The target is a YbhB/YbcL family Raf kinase inhibitor-like protein from Bacillota.

Target sequence: MTRAETITVTSPAFEAGGPIPVQYTGKEEDISPPLHLSDVSDHGVSLVVIMDDASHPLFKNFNHWVMWNIPPGEQIPENITHGATVSTPDGAVQGMGYGQNRYKGPNPPAFMREAHHYIFHVYVLDCMLELAPHSRKKNVLEAMDGHIIQYGSVTGLWSNAYLK

Starting binder: MLSEAEFEAELEAELSRRFIALQLDLMRQAFGSGDVEIDFDDDDPFSRRQSDPAARATFDRAVARLDREYERELRRLRQ

Modelled complex:
Amino acid sequence: MTRAETITVTSPAFEAGGPIPVQYTGKEEDISPPLHLSDVSDHGVSLVVIMDDASHPLFKNFNHWVMWNIPPGEQIPENITHGATVSTPDGAVQGMGYGQNRYKGPNPPAFMREAHHYIFHVYVLDCMLELAPHSRKKNVLEAMDGHIIQYGSVTGLWSNAYLK
Amino acid sequence: MLSEAEFEAELEAELSRRFIALQLDLMRQAFGSGDVEIDFDDDDPFSRRQSDPAARATFDRAVARLDREYERELRRLRQ
């Protein structure tokens, strides 16, 4: 048996468990952060990225971003363009995360006082997914069931207390 | 018996909980449909009506107003 069930996910923009820089939040440009991957299997056909707020006071694992059919590789660039169909990464599709086809970063209102944990989940699949652009995280999870060959994640934090 | 600092912290926590509940009411008003309950295990509670940009914009403005009201009440509490 191989040890290829996991991948290592990092971001050059923040340390694991550390603060997400403000440009990747709704307080500024709200662009997607870059992700770096290692140990991606040669058998990987596509990647899925799901970004959730694991600390939302009302909803378990509140989805901020879902993207699938990402070409397998060691990097996902920052600032993925808005919209369902993206040219970089080529062939990737952004679904309906936080009600929109795009990354939506941390932007809690002031009355959500505690730091939130934002988890970037990355899945390596043995297939491409055939899903409509209005698909949501739930649809992606169902479609990739039985096709996941590797998984990894990185967590960043955001609190409004980080604002100057 | 709570210390003064602990009592003040509890009042602020209660204010936060009240405003979180008010946001849930706004979500029900903007995206709910009669008897439909929001599933707290659902990862995207806006999905039922999120294709309507006007509803989303109205909700976003309402939450921004709620956030300003929270800040005003928090300042009063800390005086």
């Amino acid at each position: 048996m191989t040890r290829a069930e996991t991948i290592t996910v990092t971001s050059p923009a923040f340390e694991a468990g550390g603060p997400i820089p403000v440009q990747y939040t709704g307080k500024e440009e709200d662009i997607s952060p870059p992700l770096h991957l290692s140990d991606v299997s040669d058998h990987g056909v596509s990647l899925v990225v799901i970004m959730d707020d694991a600390s939302h006071p009302l909803f378990k694992n509140f989805n901020h971003w879902v993207m699938w059919n990402i070409p397998p590789g060691e990097q996902i660039p920052e600032n993925i363009t808005h919209g369902a169909t993206v040219s970089t990464p080529d062939g990737a599709v952004q679904g309906m995360g936080y009600g929109q086809n795009r990354y939506k970063g941390p932007n809690p209102p002031a009355f959500m006082r505690e730091a939130h944990h934002y988890i970037f989940h990355v899945y390596v699949l043995d297939c491409m997914l055939e899903l409509a652009p209005h698909s949501r995280k739930k649809n992606v999870l169902e479609a990739m069931d039985g096709h996941i060959i590797q998984y990894g994640s990185v967590t960043g934090l955001w609190s409004n207390a980080y604002l100057k | 018996m709570l210390s003064e600092a602990e009592f003040e912290a509890e009042l602020e926590a209660e204010l936060s909980r009240r405003f979180i509940a008010l946001q849930l009411d706004l979500m029900r008003q903007a995206f709910g449909s009669g008897d439909v309950e929001i599933d707290f295990d659902d990862d995207d509670p806006f999905s039922r009506r999120q294709s309507d940009p006007a509803a989303r914009a109205t909700f976003d403005r309402a939450v921004a107003r709620l956030d300003r009201e929270y800040e005003r009440e928090l300042r009063r509490l800390r005086q």

All structures and mutation effects here are computed predictions, not measurements.

The first variant is D44E, in the binder's second helix, where the aspartate only grazes the target's M96, Y98, G99 and R136. The interface is predicted to bind better, so E44 is carried forward. The glutamate rests against R136, probably because its extra carbon gives it the reach, though contacts also shift around the target's L58 and F59.

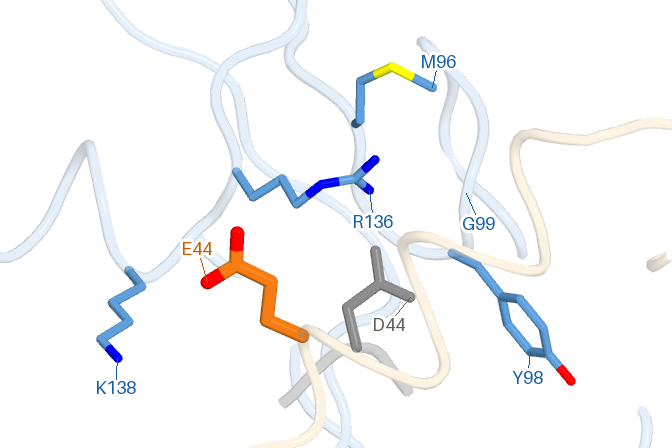
D44E near the target's M96, Y98, G99, R136 and K138, with the old side chain gray, the new one orange and target residues blue. Each close-up shows one of several predicted models, with close polar atoms joined by dashes; a bond that most other predictions lack is treated as absent in the text.

E4Q changes a first-helix glutamate with no lasting target contact. If tested, it should come out about level with the running best, so E4 stays. The glutamine makes no steady contact either, which suggests this charge matters little.

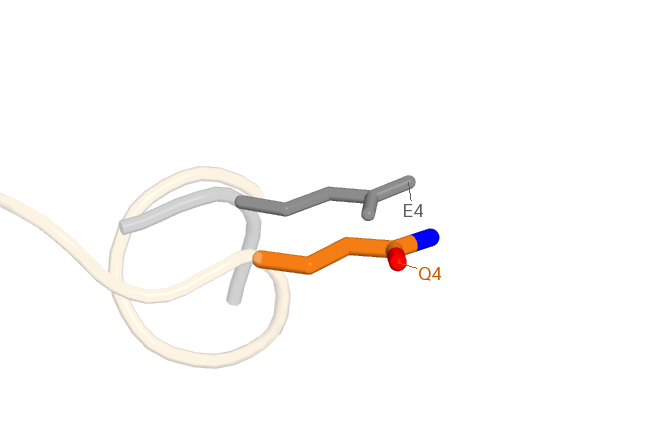
E4Q, with no target residue near enough to draw.

F19Y adds a hydroxyl to a first-helix ring that lies against the target's F111. Predicted affinity increases, and Y19 joins the running best. The tyrosine touches P109 and M112 as well as F111, while the binder's L15 gains contact with F111 and I20 and Q23 lose it. Broader coverage of this hydrophobic loop is the likely benefit.

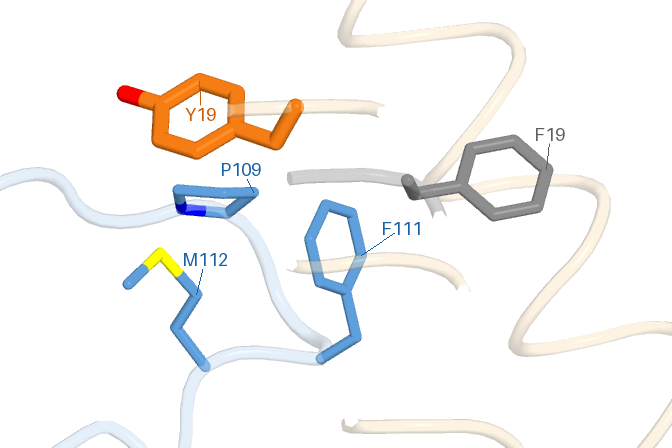
F19Y with the target's P109, F111 and M112, the old binder overlaid on the new pose.

S16F replaces a first-helix serine that just brushes the target's F111 and M112. The computed effect on binding is strongly unfavorable. No reliable pose emerges, so there are no new contacts to inspect, but a phenyl ring may simply not fit.

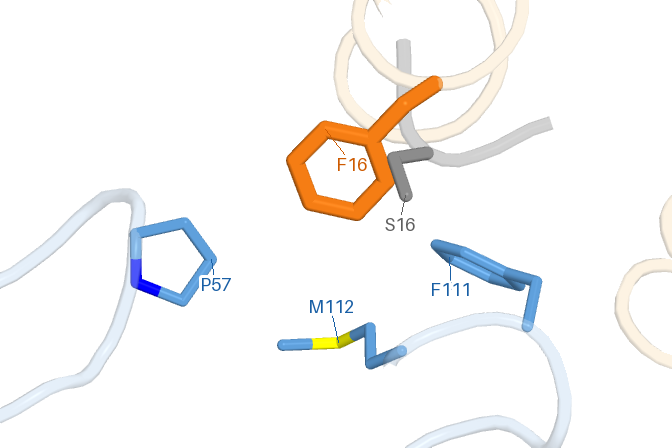
S16F with the target's P57, F111 and M112.

In L24F, the original first-helix leucine sits against the target's L58. This variant is predicted to bind far worse. The phenylalanine still meets L58, but the binder's L15 comes off F111 and Y19 off P109. The bulkier ring may push the helix out of position.

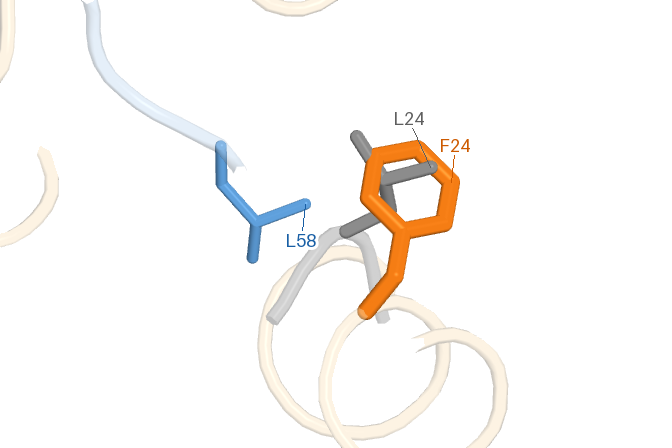
L24F with the target's L58, the old binder overlaid on the new pose.

M27K swaps a first-helix methionine that leans on the target's F59. It should come out behind the running best. Lysine keeps that contact, but the binder's Q23 and L24 leave L58, and F40 loses its backbone hydrogen bond to K60. A charge is probably a poor match for this greasy patch.

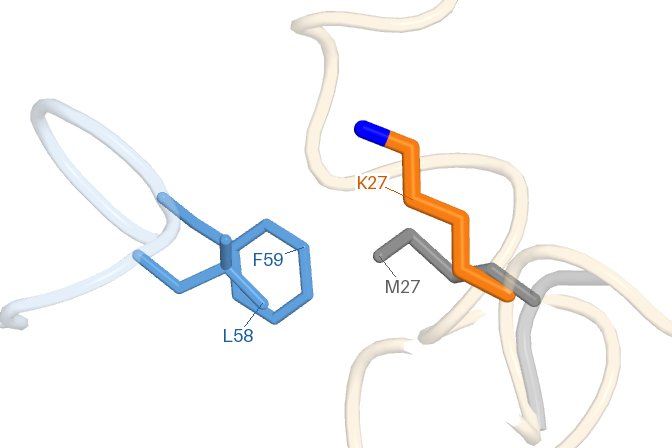
M27K with the target's L58 and F59.

Y19V changes the binder tyrosine that spans the target's P109, F111 and M112. Modelled affinity drops sharply. Valine reaches only F111. Phenylalanine also touched only F111, so ring size probably matters along with reach.

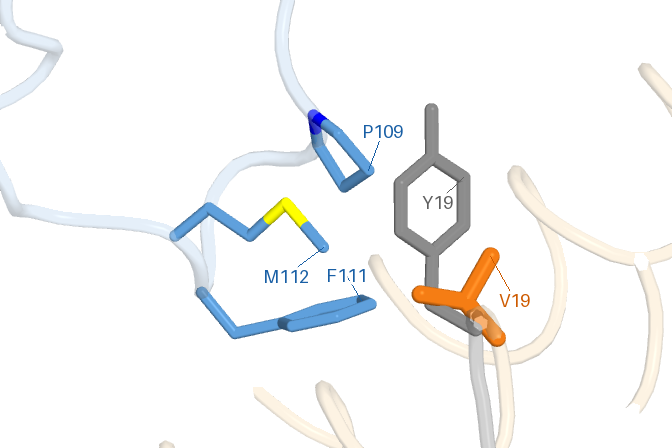
Y19V with the target's P109, F111 and M112.

I20A trims a first-helix isoleucine nestled against the target's P57 and L58. The predicted effect is very unfavorable for binding. Alanine loses both partners and merely skims F111 and M112, while the binder's L15 and Y19 give up contacts. The isoleucine's bulk seems to help seat the helix.

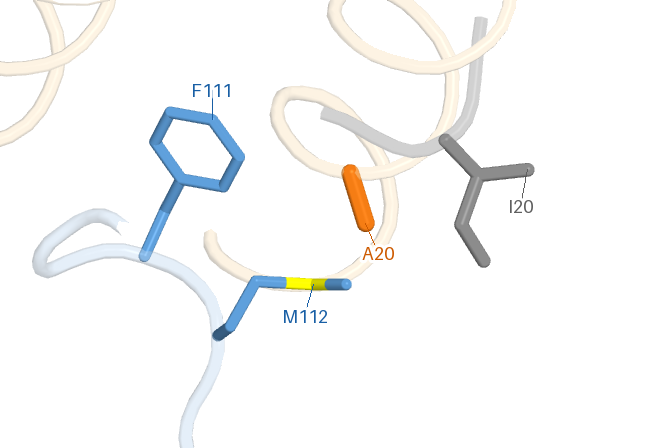
I20A with the target's F111 and M112, the old binder overlaid on the new pose.

D67L is in the third helix, where the aspartate touches the target's P109 and A110 and hydrogen bonds to the A110 backbone. The variant is expected to bind about the same, so D67 stays. Leucine gives up the hydrogen bond but adds contact with F111, plausibly an even trade.

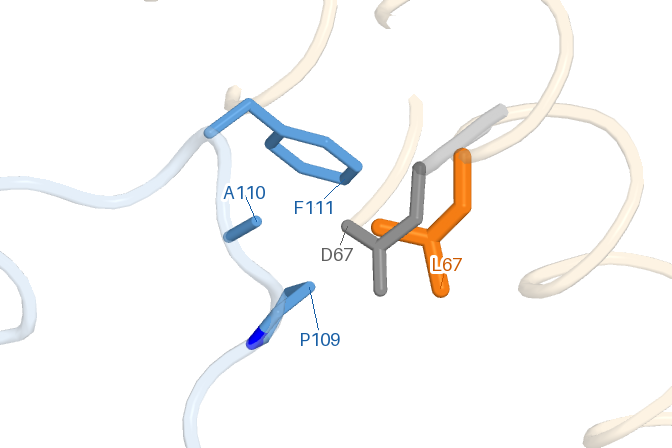
D67L with the target's P109, A110 and F111.

Y70N replaces a third-helix tyrosine lying across the target's A110 and F111. It should finish far behind the running best. Asparagine retains only F111, and the binder's distant D43 and S47 lose hydrogen bonds to the target backbone. The ring may steady the whole binding arrangement.

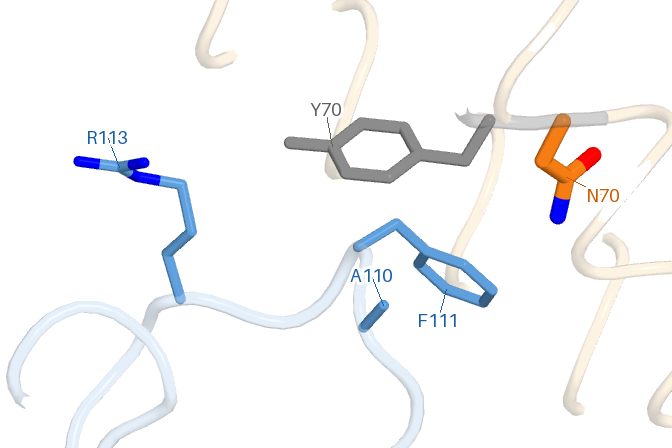
Y70N with the target's A110, F111 and R113.

L15I alters a first-helix leucine in contact with the target's F111. As a result, predicted affinity falls steeply. Isoleucine also touches F111, so the contacts don't explain the loss. Branching closer to the backbone may suit the helix or the local fit less well.

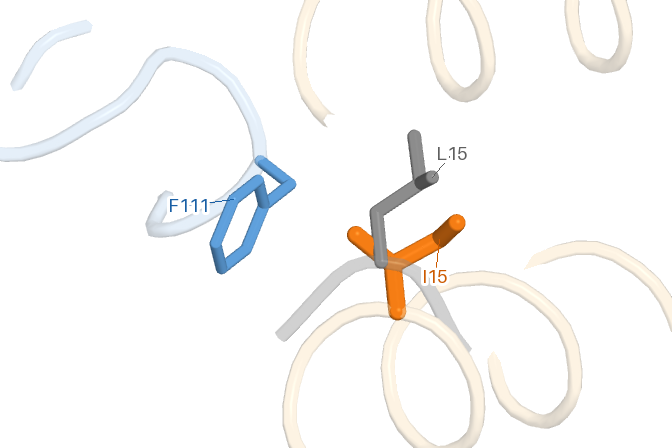
L15I with the target's F111.

R48S removes a second-helix arginine that sits near the like charge of the target's R136. The computed effect on binding is heavily unfavorable. Serine has no steady contact and the pose shifts, pulling the binder's L15 off F111 and Y19 off P109 and M112. The arginine may have a structural role that outweighs any repulsion.

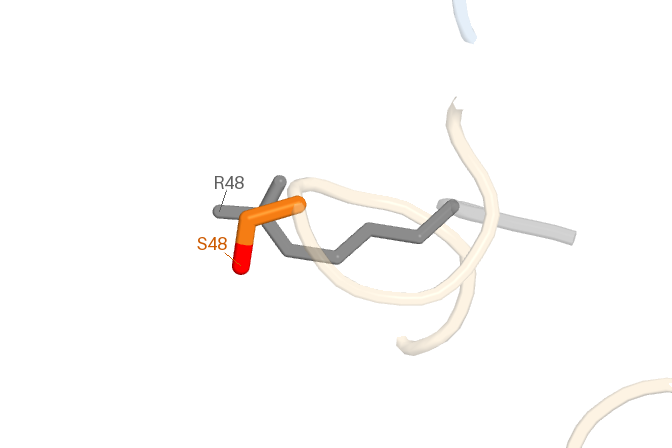
R48S, with the old binder overlaid on the new pose and no target residue near enough to draw.

F46H changes a second-helix phenylalanine tucked among the target's F59, F62 and Y98. The interface is predicted to bind far worse. The variant has no trustworthy pose, and the smaller, more polar histidine is presumably a poor partner for this aromatic cluster.

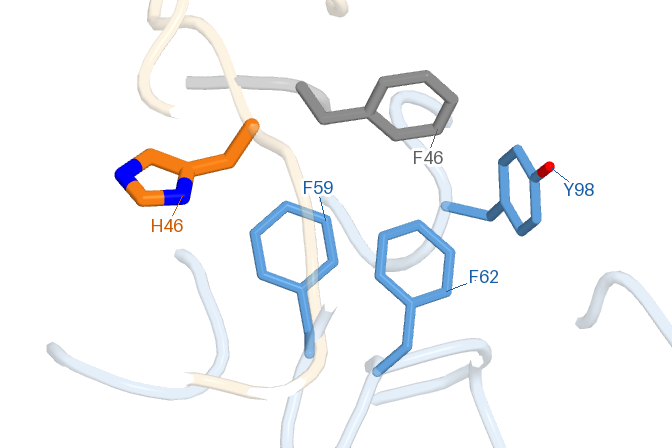
F46H with the target's F59, F62 and Y98, the variant overlaid on the earlier pose.

R48Y returns to the binder arginine beside the target's R136. If tested, it should trail the running best. Tyrosine hardly reaches R136, and the binder's S47 and S51 lose their hydrogen bonds to the G99 backbone. Its bulk may explain why it does less harm than serine, though the contacts don't show why arginine is preferred.

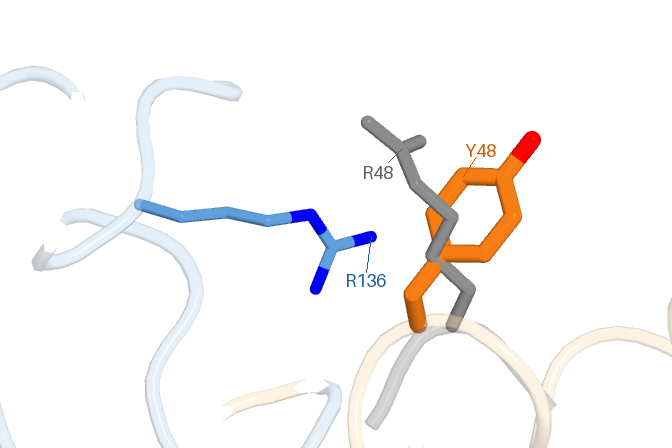
R48Y with the target's R136.

Y70L puts leucine in place of the binder ring covering the target's A110 and F111. Expected affinity decreases greatly. No dependable pose is found. Taken with the asparagine result, this suggests the position needs a large, flat side chain, and hydrophobicity alone is not enough.

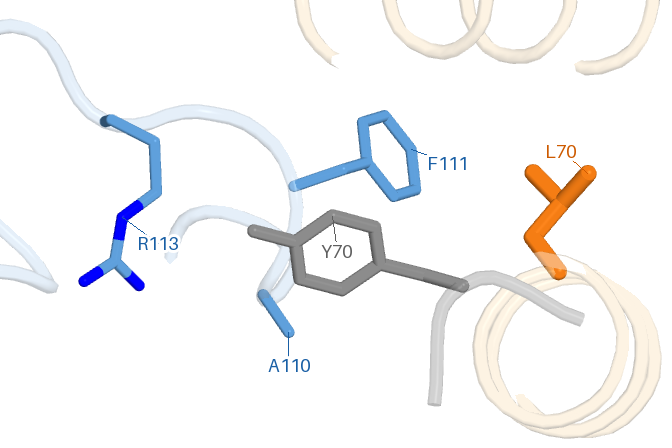
Y70L with the target's A110, F111 and R113, the variant overlaid on the earlier pose.

E12K reverses the charge of a first-helix glutamate resting on the target's R113. The effect is predicted to be unfavorable for binding. Lysine touches both R113 and F111, but placing a positive charge beside arginine probably costs more than the added contact returns.

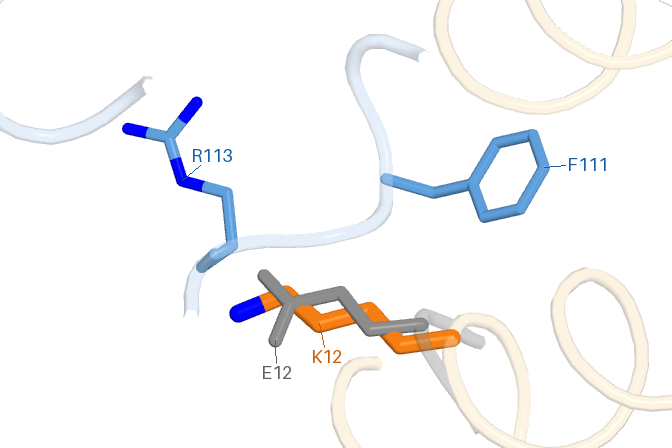
E12K with the target's F111 and R113.

L66V shortens a third-helix leucine that meets the target's F111. The modelled interface binds worse. Valine still touches F111, while the binder's S51 loses its hydrogen bond to the G99 backbone. A looser fit or valine's weaker helix preference could be responsible.

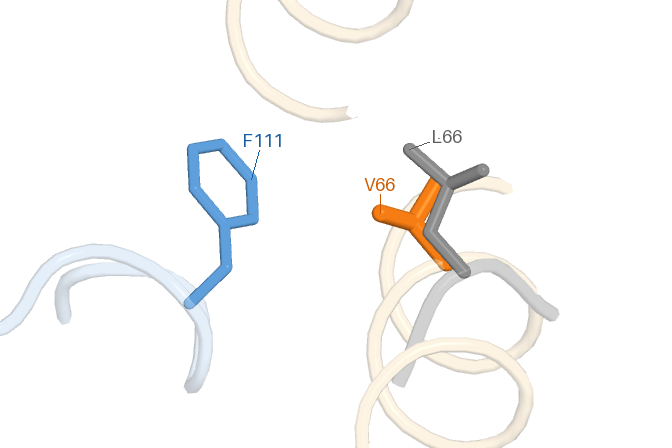
L66V with the target's F111.

Q50M replaces a second-helix glutamine lying against the target's Y98. It should come out ahead of the running best, and M50 is kept. Methionine holds the same contact, and the binder's Q23 gains a hydrogen bond to H56. That bond also appears with M27K and E12K, so the likelier explanation is that a nonpolar side chain suits the tyrosine ring better.

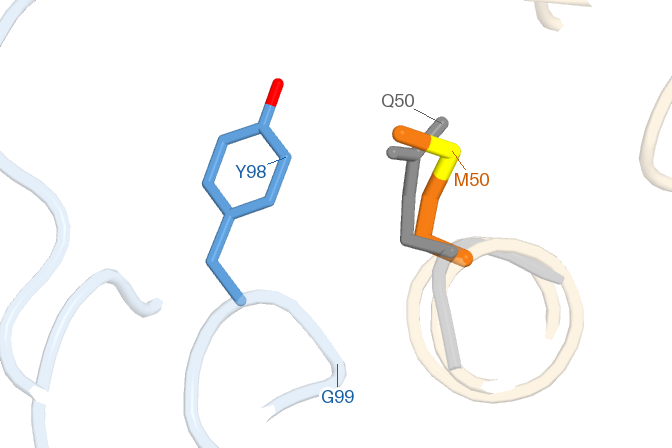
Q50M with the target's Y98 and G99.

The best design overall carries D44E, F19Y and Q50M, and is predicted to bind far better than the start, with a confidently modelled interface.

Final binder: MLSEAEFEAELEAELSRRYIALQLDLMRQAFGSGDVEIDFDDDEPFSRRMSDPAARATFDRAVARLDREYERELRRLRQ

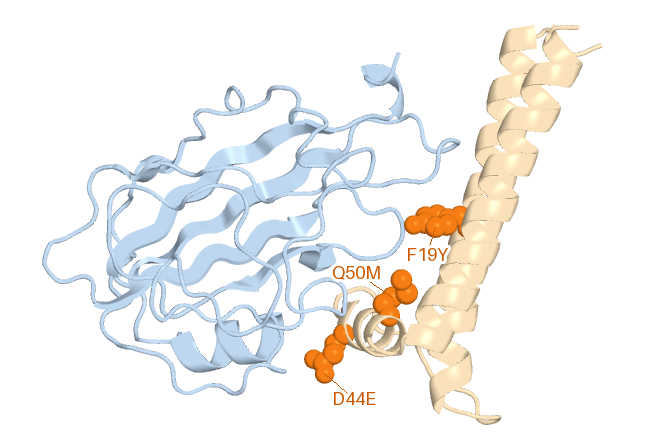
The final complex, with the target pale blue, the binder pale orange and the side chains changed from the start as orange spheres.

The predictions favor a binder that closely covers the target's hydrophobic loops. Around the target's P109 to M112, that means binder tyrosines at 19 and 70 and leucines at 15 and 66, with either aspartate or leucine at 67. The target's P57, L58 and F59 are best met by the binder's I20, L24 and M27. The aromatic cluster of F59, F62 and Y98 favors phenylalanine at binder position 46, with methionine at 50 against Y98.

At the polar edges, the predictions favor binder glutamates at 12 and 44, beside the target's R113 and R136, and keeping R48 despite its charge. The final model also has a salt bridge from the binder's D41 to K60, and hydrogen bonds from its F40, D43, S47 and S51 to the target backbone, though none of those positions was mutated.

The changes to avoid, by these predictions, are phenylalanine at 16 or 24, lysine at 12 or 27, smaller side chains at 19, 20, 46, 66 or 70, and even isoleucine for leucine at 15.